Shaping a minibinder against a Hymenobacter DUF6984 family protein

The target was a DUF6984 family protein from Hymenobacter, possibly a single domain of it: MSRPLTAKEHFLVTLLLTGTAYADQLLPCLSEQRVTEMGDGSMGSVQFYPPSVNAERRFGDAVAEVWLKDEDGMSVLVTLLVDQHGQLHELDVWKVDFSPTVNLQIPSCN

The starting design was a 66-residue minibinder: SVDEMKDTYYSMRKEVKAILKELYEELKILKDEKGFDIDVPEIIKEMIIPHQKALAKMKAEIKAAQ

The predicted pose of the binder on its target:
């Protein structure tokens, strides 16, 4: 079952897109995006629900990545991926001890 | 082909995490059961560096081929 981005996910994707070649096209569309949670052990990875269910989706590019800290002090690597059409594909969240993410600390957007 | 290179890049990202998860579990045994004085998460973070360099090289090769 798909859902909209949470407020935290929205800020995180905004952070990753800002300054990239994809920002102008993708930032205005974030409020309309839907995601499904990936089975990654509650680290927080999500897959973006495609606008067309009949289109073959392939990996296109790894747009940006950033090291963040979880509330428990553990390092977390976050990567934003787009598909072959330049549309959002995956937000990959990897915590280095593979434990569930408690509260990912995201720098404020100004 | 460029598409094959992209598919390899994507699958390699997933394979690296699977390898690191197995390593994490083995290092936890050394620390918890055999008493080694090691910082397991820090070792895993250090081990991703060469994999990140390999991924960055593939990404640059993909970009050059486009």
């Amino acid at each position: 079952m798909s859902r909209p981005l949470t407020a935290k996910e929205h800020f995180l994707v905004t952070l990753l897109l800002t300054g990239t070649a994809y920002a102008d096209q993708l930032l205005p569309c974030l409020s309309e995006q839907r995601v499904t949670e990936m089975g990654d052990g509650s680290m927080g990875s999500v897959q973006f629900y495609p606008p067309s269910v009949n289109a073959e989706r392939r990996f296109g590019d790894a747009v940006a990545e950033v090291w963040l800290k979880d509330e428990d002090g553990m390092s977390v690597l976050v990567t934003l991926l787009v598909d072959q059409h330049g549309q959002l594909h995956e937000l990959d969240v990897w915590k280095v001890d593979f434990s569930p993410t408690v509260n990912l600390q995201i720098p404020s957007c100004n | 082909s460029v598409d094959e290179m992209k598919d390899t890049y994507y699958s390699m990202r997933k394979e690296v995490k699977a390898i690191l998860k197995e390593l994490y579990e083995e290092l936890k045994i050394l620390k918890d059961e055999k008493g080694f004085d090691i910082d397991v998460p820090e070792i895993i973070k250090e081990m991703i560096i060469p994999h990140q360099k390999a991924l960055a090289k593939m990404k640059a090769e993909i970009k050059a081929a486009q």

The site was a face of target strands carrying the hydrophobic W67, L81 and W94 and the acidic D61, E90 and D92, with loops supplying R58, F59, V96 and F98. The binder laid two helices across it. On its first helix, Y10 met target F59, while R13 and K17 paired with target D92. On its second, K45 and I48 rested against target W67.

Every structure and binding effect described here was computed, and none was measured. Each mutant was built from the current lead, initially the starting design, and compared with it. Changed positions always belong to the binder.

1. Changing D to E at position 7 and Y to K at position 10 was predicted to destabilize the complex greatly. Binder D7 had formed a salt bridge with target R58, but the longer glutamate held no lasting contact. Lysine at 10 still touched target F59, yet lost the tyrosine's contact with L81 and its hydrogen bond to E90. Binder R13 also lost its hydrogen bond to target T79. Either change could have been responsible.

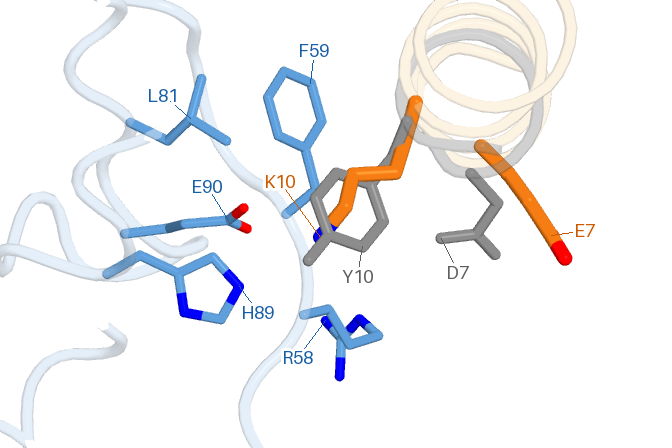
Y to K at 10 and D to E at 7 near target R58, F59, L81 and E90, with old side chains gray, new ones orange and target residues blue. Dashes in these pictures mark polar contacts in a single prediction; the text counts only contacts that most of the models share.

2. With D to E at position 7, Y to V at position 10 and I to L at position 44, predicted binding was far weaker. The binder could not be placed reliably, so its new contacts were unknown. A short valine probably could not span target F59 and L81 as tyrosine had, though the other changes also altered residues that had touched target R58 and W94.

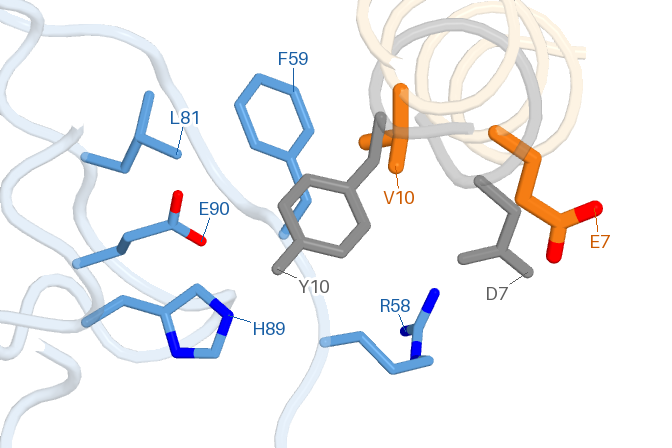
Y to V at 10 and D to E at 7, with target R58, F59, L81 and E90.

3. The mutant with V to A at position 16 and A to I at position 18 was expected to be a stronger binder, and became the current lead. Neither position had held a contact, and now A16 only grazed target W94. Elsewhere, binder K14 gained a salt bridge with target E90, binder Q52 reached target L77, and binder I44 moved from target W94 to V96. The helices may have settled slightly differently.

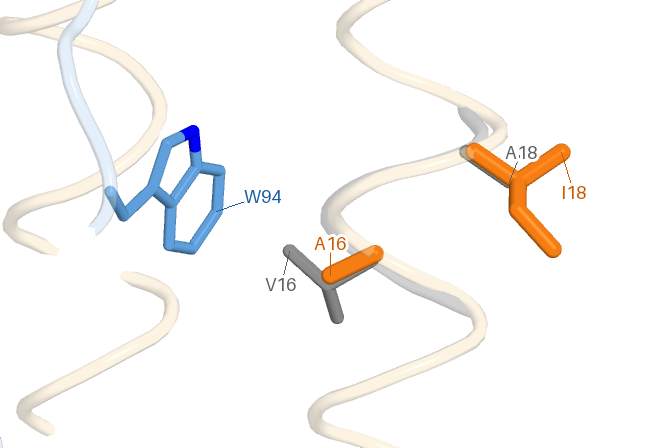
V to A at 16 and A to I at 18, with target W94.

4. Y to F at position 10, K to P at position 21 and Y to F at position 24 left predicted binding about the same, and the lead stayed. Binder F10 kept target F59 but lost L81 and the hydrogen bond to E90. Binder P21 and F24 preserved the contacts around target F98, and binder R13 gained a salt bridge with target E65. The ring at 10 seemed to matter more than its hydroxyl, although gains elsewhere could have hidden a cost.

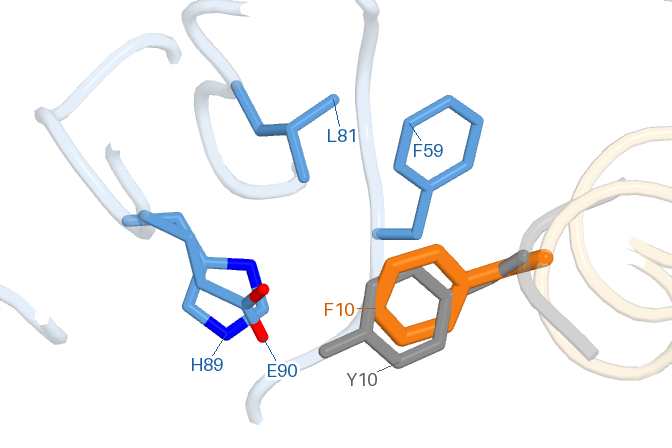
Y to F at 10, with target F59, L81 and E90.

5. The modelled interaction got much weaker with K to R at position 6, Y to W at position 24 and K to W at position 45. Binder R6 hydrogen-bonded to the target's G60 backbone, but W24 lost target F98 and W45 lost the hydrogen bond to target S75. Nearby, binder P41 and I44 left target M74 and V96. The bulky tryptophans may have pushed this end of the binder out of place.

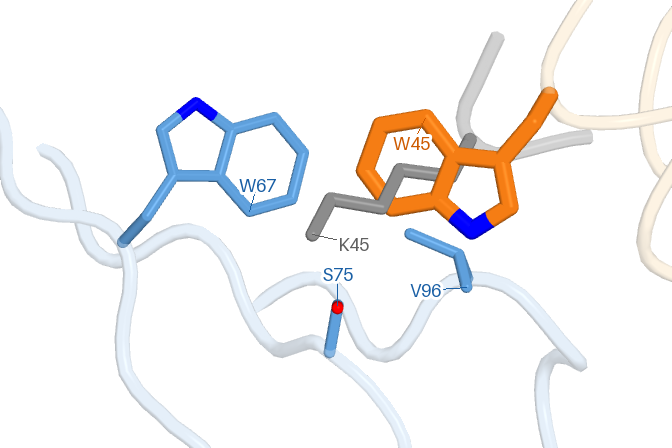
K to W at 45, with target W67, S75 and V96.

6. A mutant carrying Y to D at position 24, I to W at position 48 and K to Y at position 59 was predicted to bind worse. Binder D24 lost touch with target D97, whose charge it shared. Binder W48 traded target V96 for L77. Binder Y59 still hydrogen-bonded to target D61, but a neutral side chain could not keep the salt bridge. Each was a plausible cost.

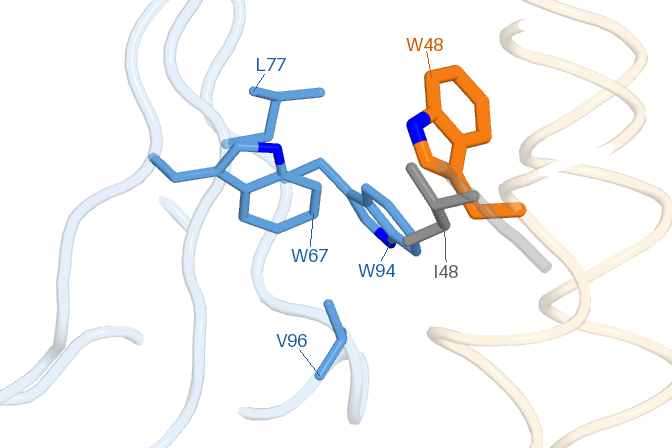
I to W at 48, with target W67, L77, W94 and V96.

7. I to V at position 29, K to Y at position 34 and K to E at position 45 were together predicted to stabilize the complex, and all entered the current lead. Positions 29 and 34 stayed off the target. Despite its reversed charge, binder E45 kept the contact with target W67 and the hydrogen bond to S75. Binder R13 added a salt bridge with target E65, and binder Q52 reached target W67. The gain could not be assigned to one change.

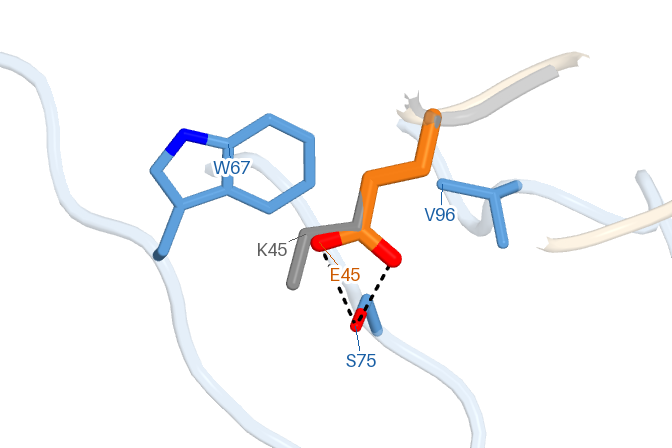
K to E at 45, with target W67, S75 and V96.

8. After K to I at position 6, L to S at position 20 and P to V at position 41, the design was expected to be a much weaker binder. No dependable model of the complex emerged. The original residues had touched target F59, W94 and M74, respectively. A small, polar serine would probably cover W94 poorly, though all three changes were suspects.

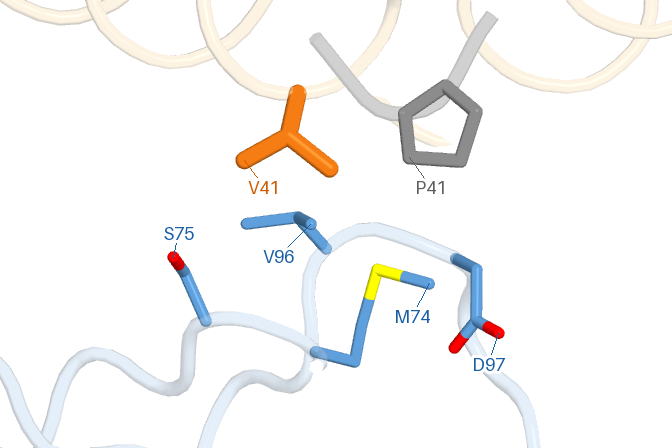
P to V at 41, with target M74, S75, V96 and D97.

9. I to F at position 38 and A to I at position 54 made little difference to predicted binding, and neither was kept. Position 38 lay in the binder's loop and 54 in its second helix, and neither engaged the target before or after. Binder H51 and Q52 lost contact with target W94 and W67, at no evident cost.

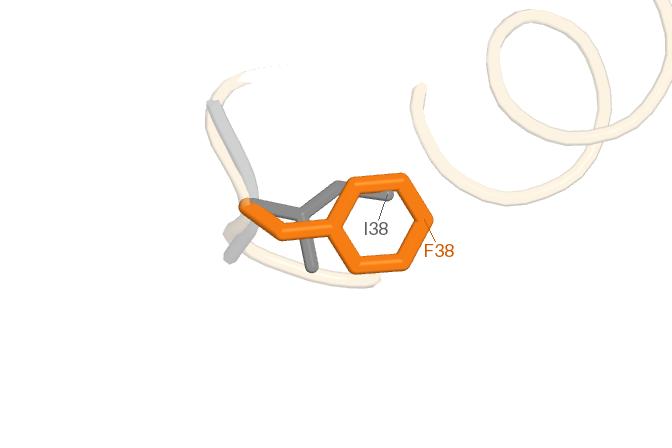
I to F at 38, with no target residue close enough to be drawn.

10. Changing A to M at position 16, L to W at position 20 and K to M at position 21 was predicted to destabilize the complex severely. Binder W20 reached target F98 as well as W94, M21 kept F98, and M16 held no contact. However, the salt bridges from binder D7 to target R58 and from binder K14 to target E90 disappeared. Extra bulk may have shifted the first helix and broken those pairs farther along it.

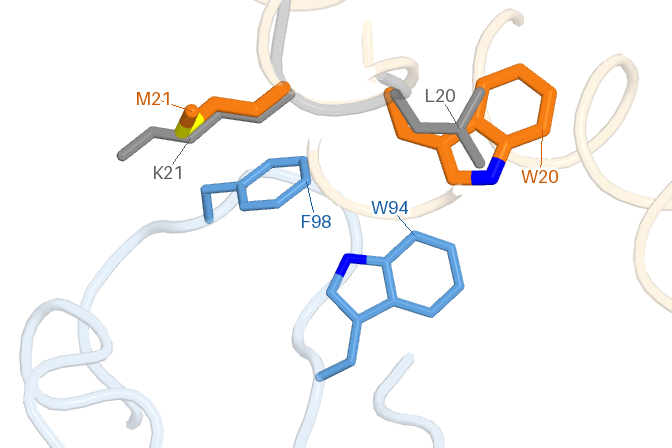
L to W at 20 and K to M at 21, with target W94 and F98.

11. The modelled interaction was essentially unchanged by E to K at position 45, H to N at position 51 and A to V at position 54, so the lead stood. The restored lysine touched target W67 and V96 and still hydrogen-bonded to S75. Binder N51 lost the histidine's contact with target W94, and V54 made none. Position 45 apparently accepted either charge on a long, flexible side chain.

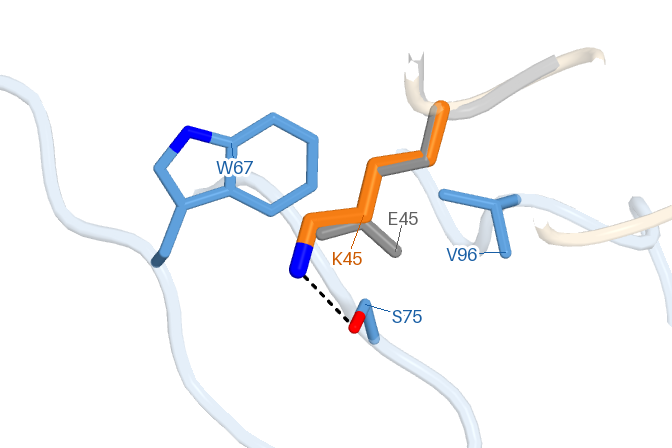
E to K at 45, with target W67, S75 and V96.

12. With K to V at position 17, K to W at position 21 and E to T at position 45, the mutant was predicted to bind far worse. Its position on the target was uncertain. Binder K17 had both paired with target D92 and lain against W94, and valine had neither the charge nor the length for that role. Tryptophan might also have crowded target F98, and threonine might have fallen short of S75.

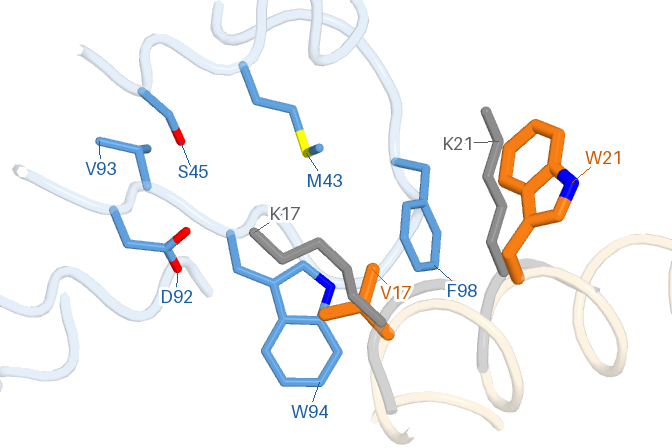
K to V at 17 and K to W at 21, with target D92, V93, W94 and F98.

13. Predicted binding fell sharply with K to F at position 14, A to P at position 16 and L to V at position 20. Binder F14 lost the salt bridge to target E90, and P16 made no contact. Binder V20 still touched target W94, but binder Y24 left target F98. A proline in mid-helix lacks a backbone hydrogen bond donor, and may have distorted this stretch.

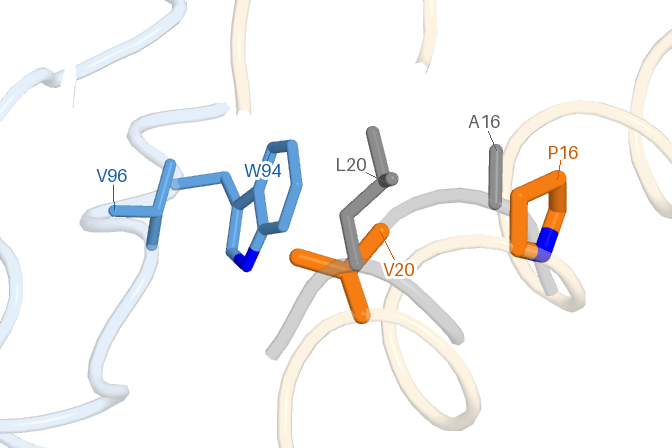
L to V at 20 and A to P at 16, with target W94 and V96 and the old binder overlaid on the new pose.

14. K to M at position 14, L to D at position 20 and Q to I at position 52 gave a much weaker modelled interaction. No trustworthy binding arrangement was found. Methionine could not form binder K14's salt bridge with target E90, nor isoleucine binder Q52's hydrogen bond to target E65. Aspartate at 20 would also have put a charge where leucine had covered target W94, probably a costly exchange.

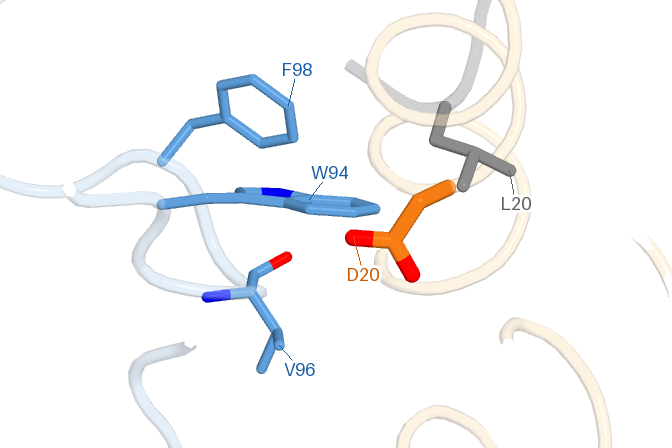
L to D at 20, with target W94, V96 and F98.

15. The mutant with A to V at position 16, P to K at position 50 and A to I at position 54 was predicted to bind better, and became the current lead. Binder V16, the starting residue again, only brushed target W94, while K50 and I54 stayed off the target. Binder I48 gained contact with target V96, and binder I49 with target W67. Removing the proline may have let the second helix sit more snugly, but that change was not tested alone.

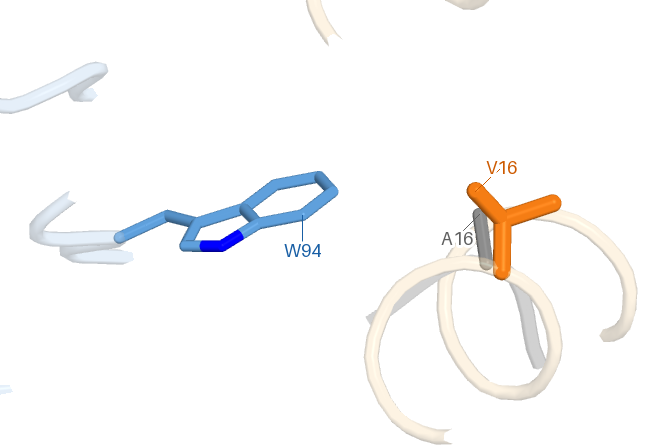
A to V at 16, with target W94.

16. D to E at position 7, Y to R at position 10 and E to D at position 45 were predicted to destabilize the complex greatly. The model gave no reliable placement. Arginine might have paired with target E90, but it probably could not replace the ring against F59 and L81. Aspartate also shortened the reach toward target S75. Every nonaromatic residue at 10 had come with glutamate at 7, so their effects remained entangled.

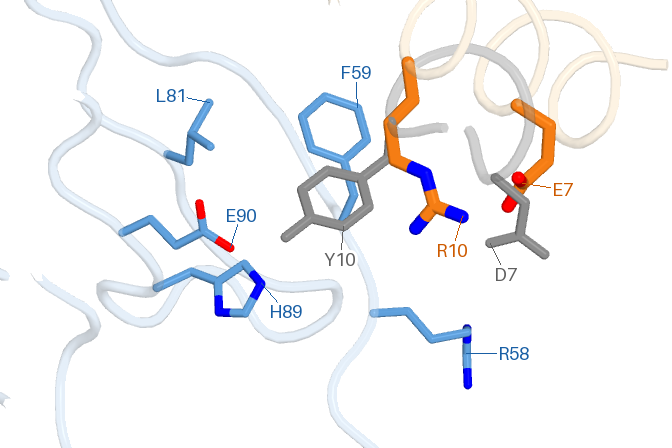
Y to R at 10 and D to E at 7, with target R58, F59, L81 and E90.

17. With K to Q at position 14, K to I at position 21 and H to W at position 51, predicted binding was weaker. Binder Q14 kept only a faint contact with target E90 in place of the salt bridge. Binder I21 still met target F98, W51 lost target W94, and binder R13 lost its pairing with target E65. Since asparagine at 51 had lost W94 without evident harm, the missing salt bridges seemed the likelier cause.

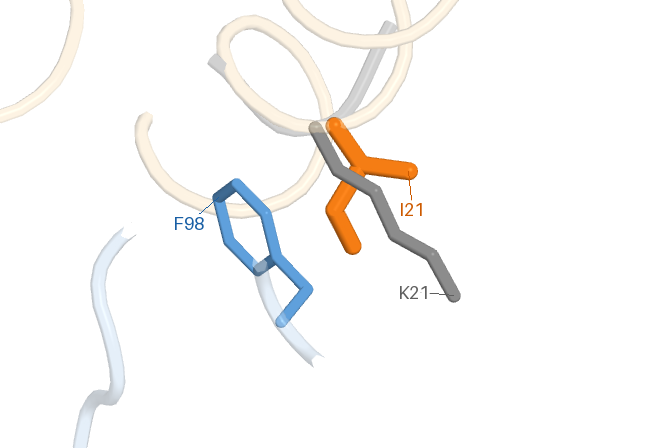
K to I at 21, with target F98.

The best design overall was mutant 15: SVDEMKDTYYSMRKEVKIILKELYEELKVLKDEYGFDIDVPEIIEEMIIKHQKILAKMKAEIKAAQ

It was predicted to bind far better than the start, with a confidently modelled interface. It differed from the start at I18, V29, Y34, E45, K50 and I54. Only E45 among these touched the target, which suggested that much of the gain came indirectly, through how the helices sat.

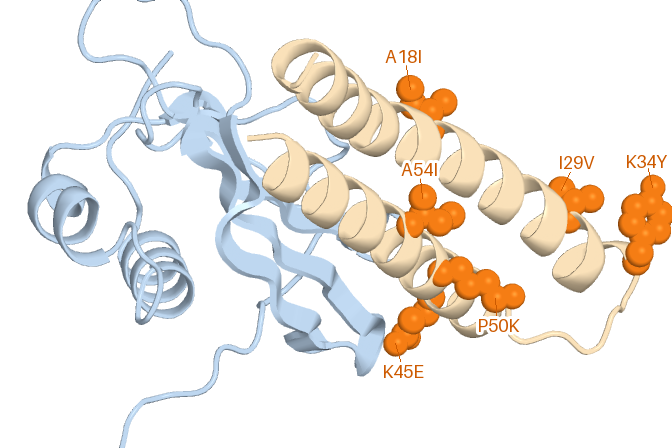
The whole final complex, with the target pale blue, the binder pale orange and side chains that differ from the start as orange spheres.

Because changes always came in groups, the lessons for single positions were inferences. On the binder's first helix, the predictions favored an aromatic ring at 10 against target F59 and L81, with aspartate at 7 beside target R58. They favored positive side chains at 13, 14 and 17 facing target E65, E90 and D92, leucine at 20 over target W94, and tyrosine or phenylalanine at 24 against target F98.

On the second helix, they favored isoleucines at 44, 48 and 49 over the target's W67, W94 and V96 patch, and glutamate or lysine at 45 reaching target S75. Glutamine at 52 and lysine at 59 supplied partners for target E65 and D61. The predictions argued against removing the first helix's positive charges, replacing L20, or putting proline at 16. They also argued against adding tryptophan at the interface, since every mutant that did so was expected to be a weaker binder.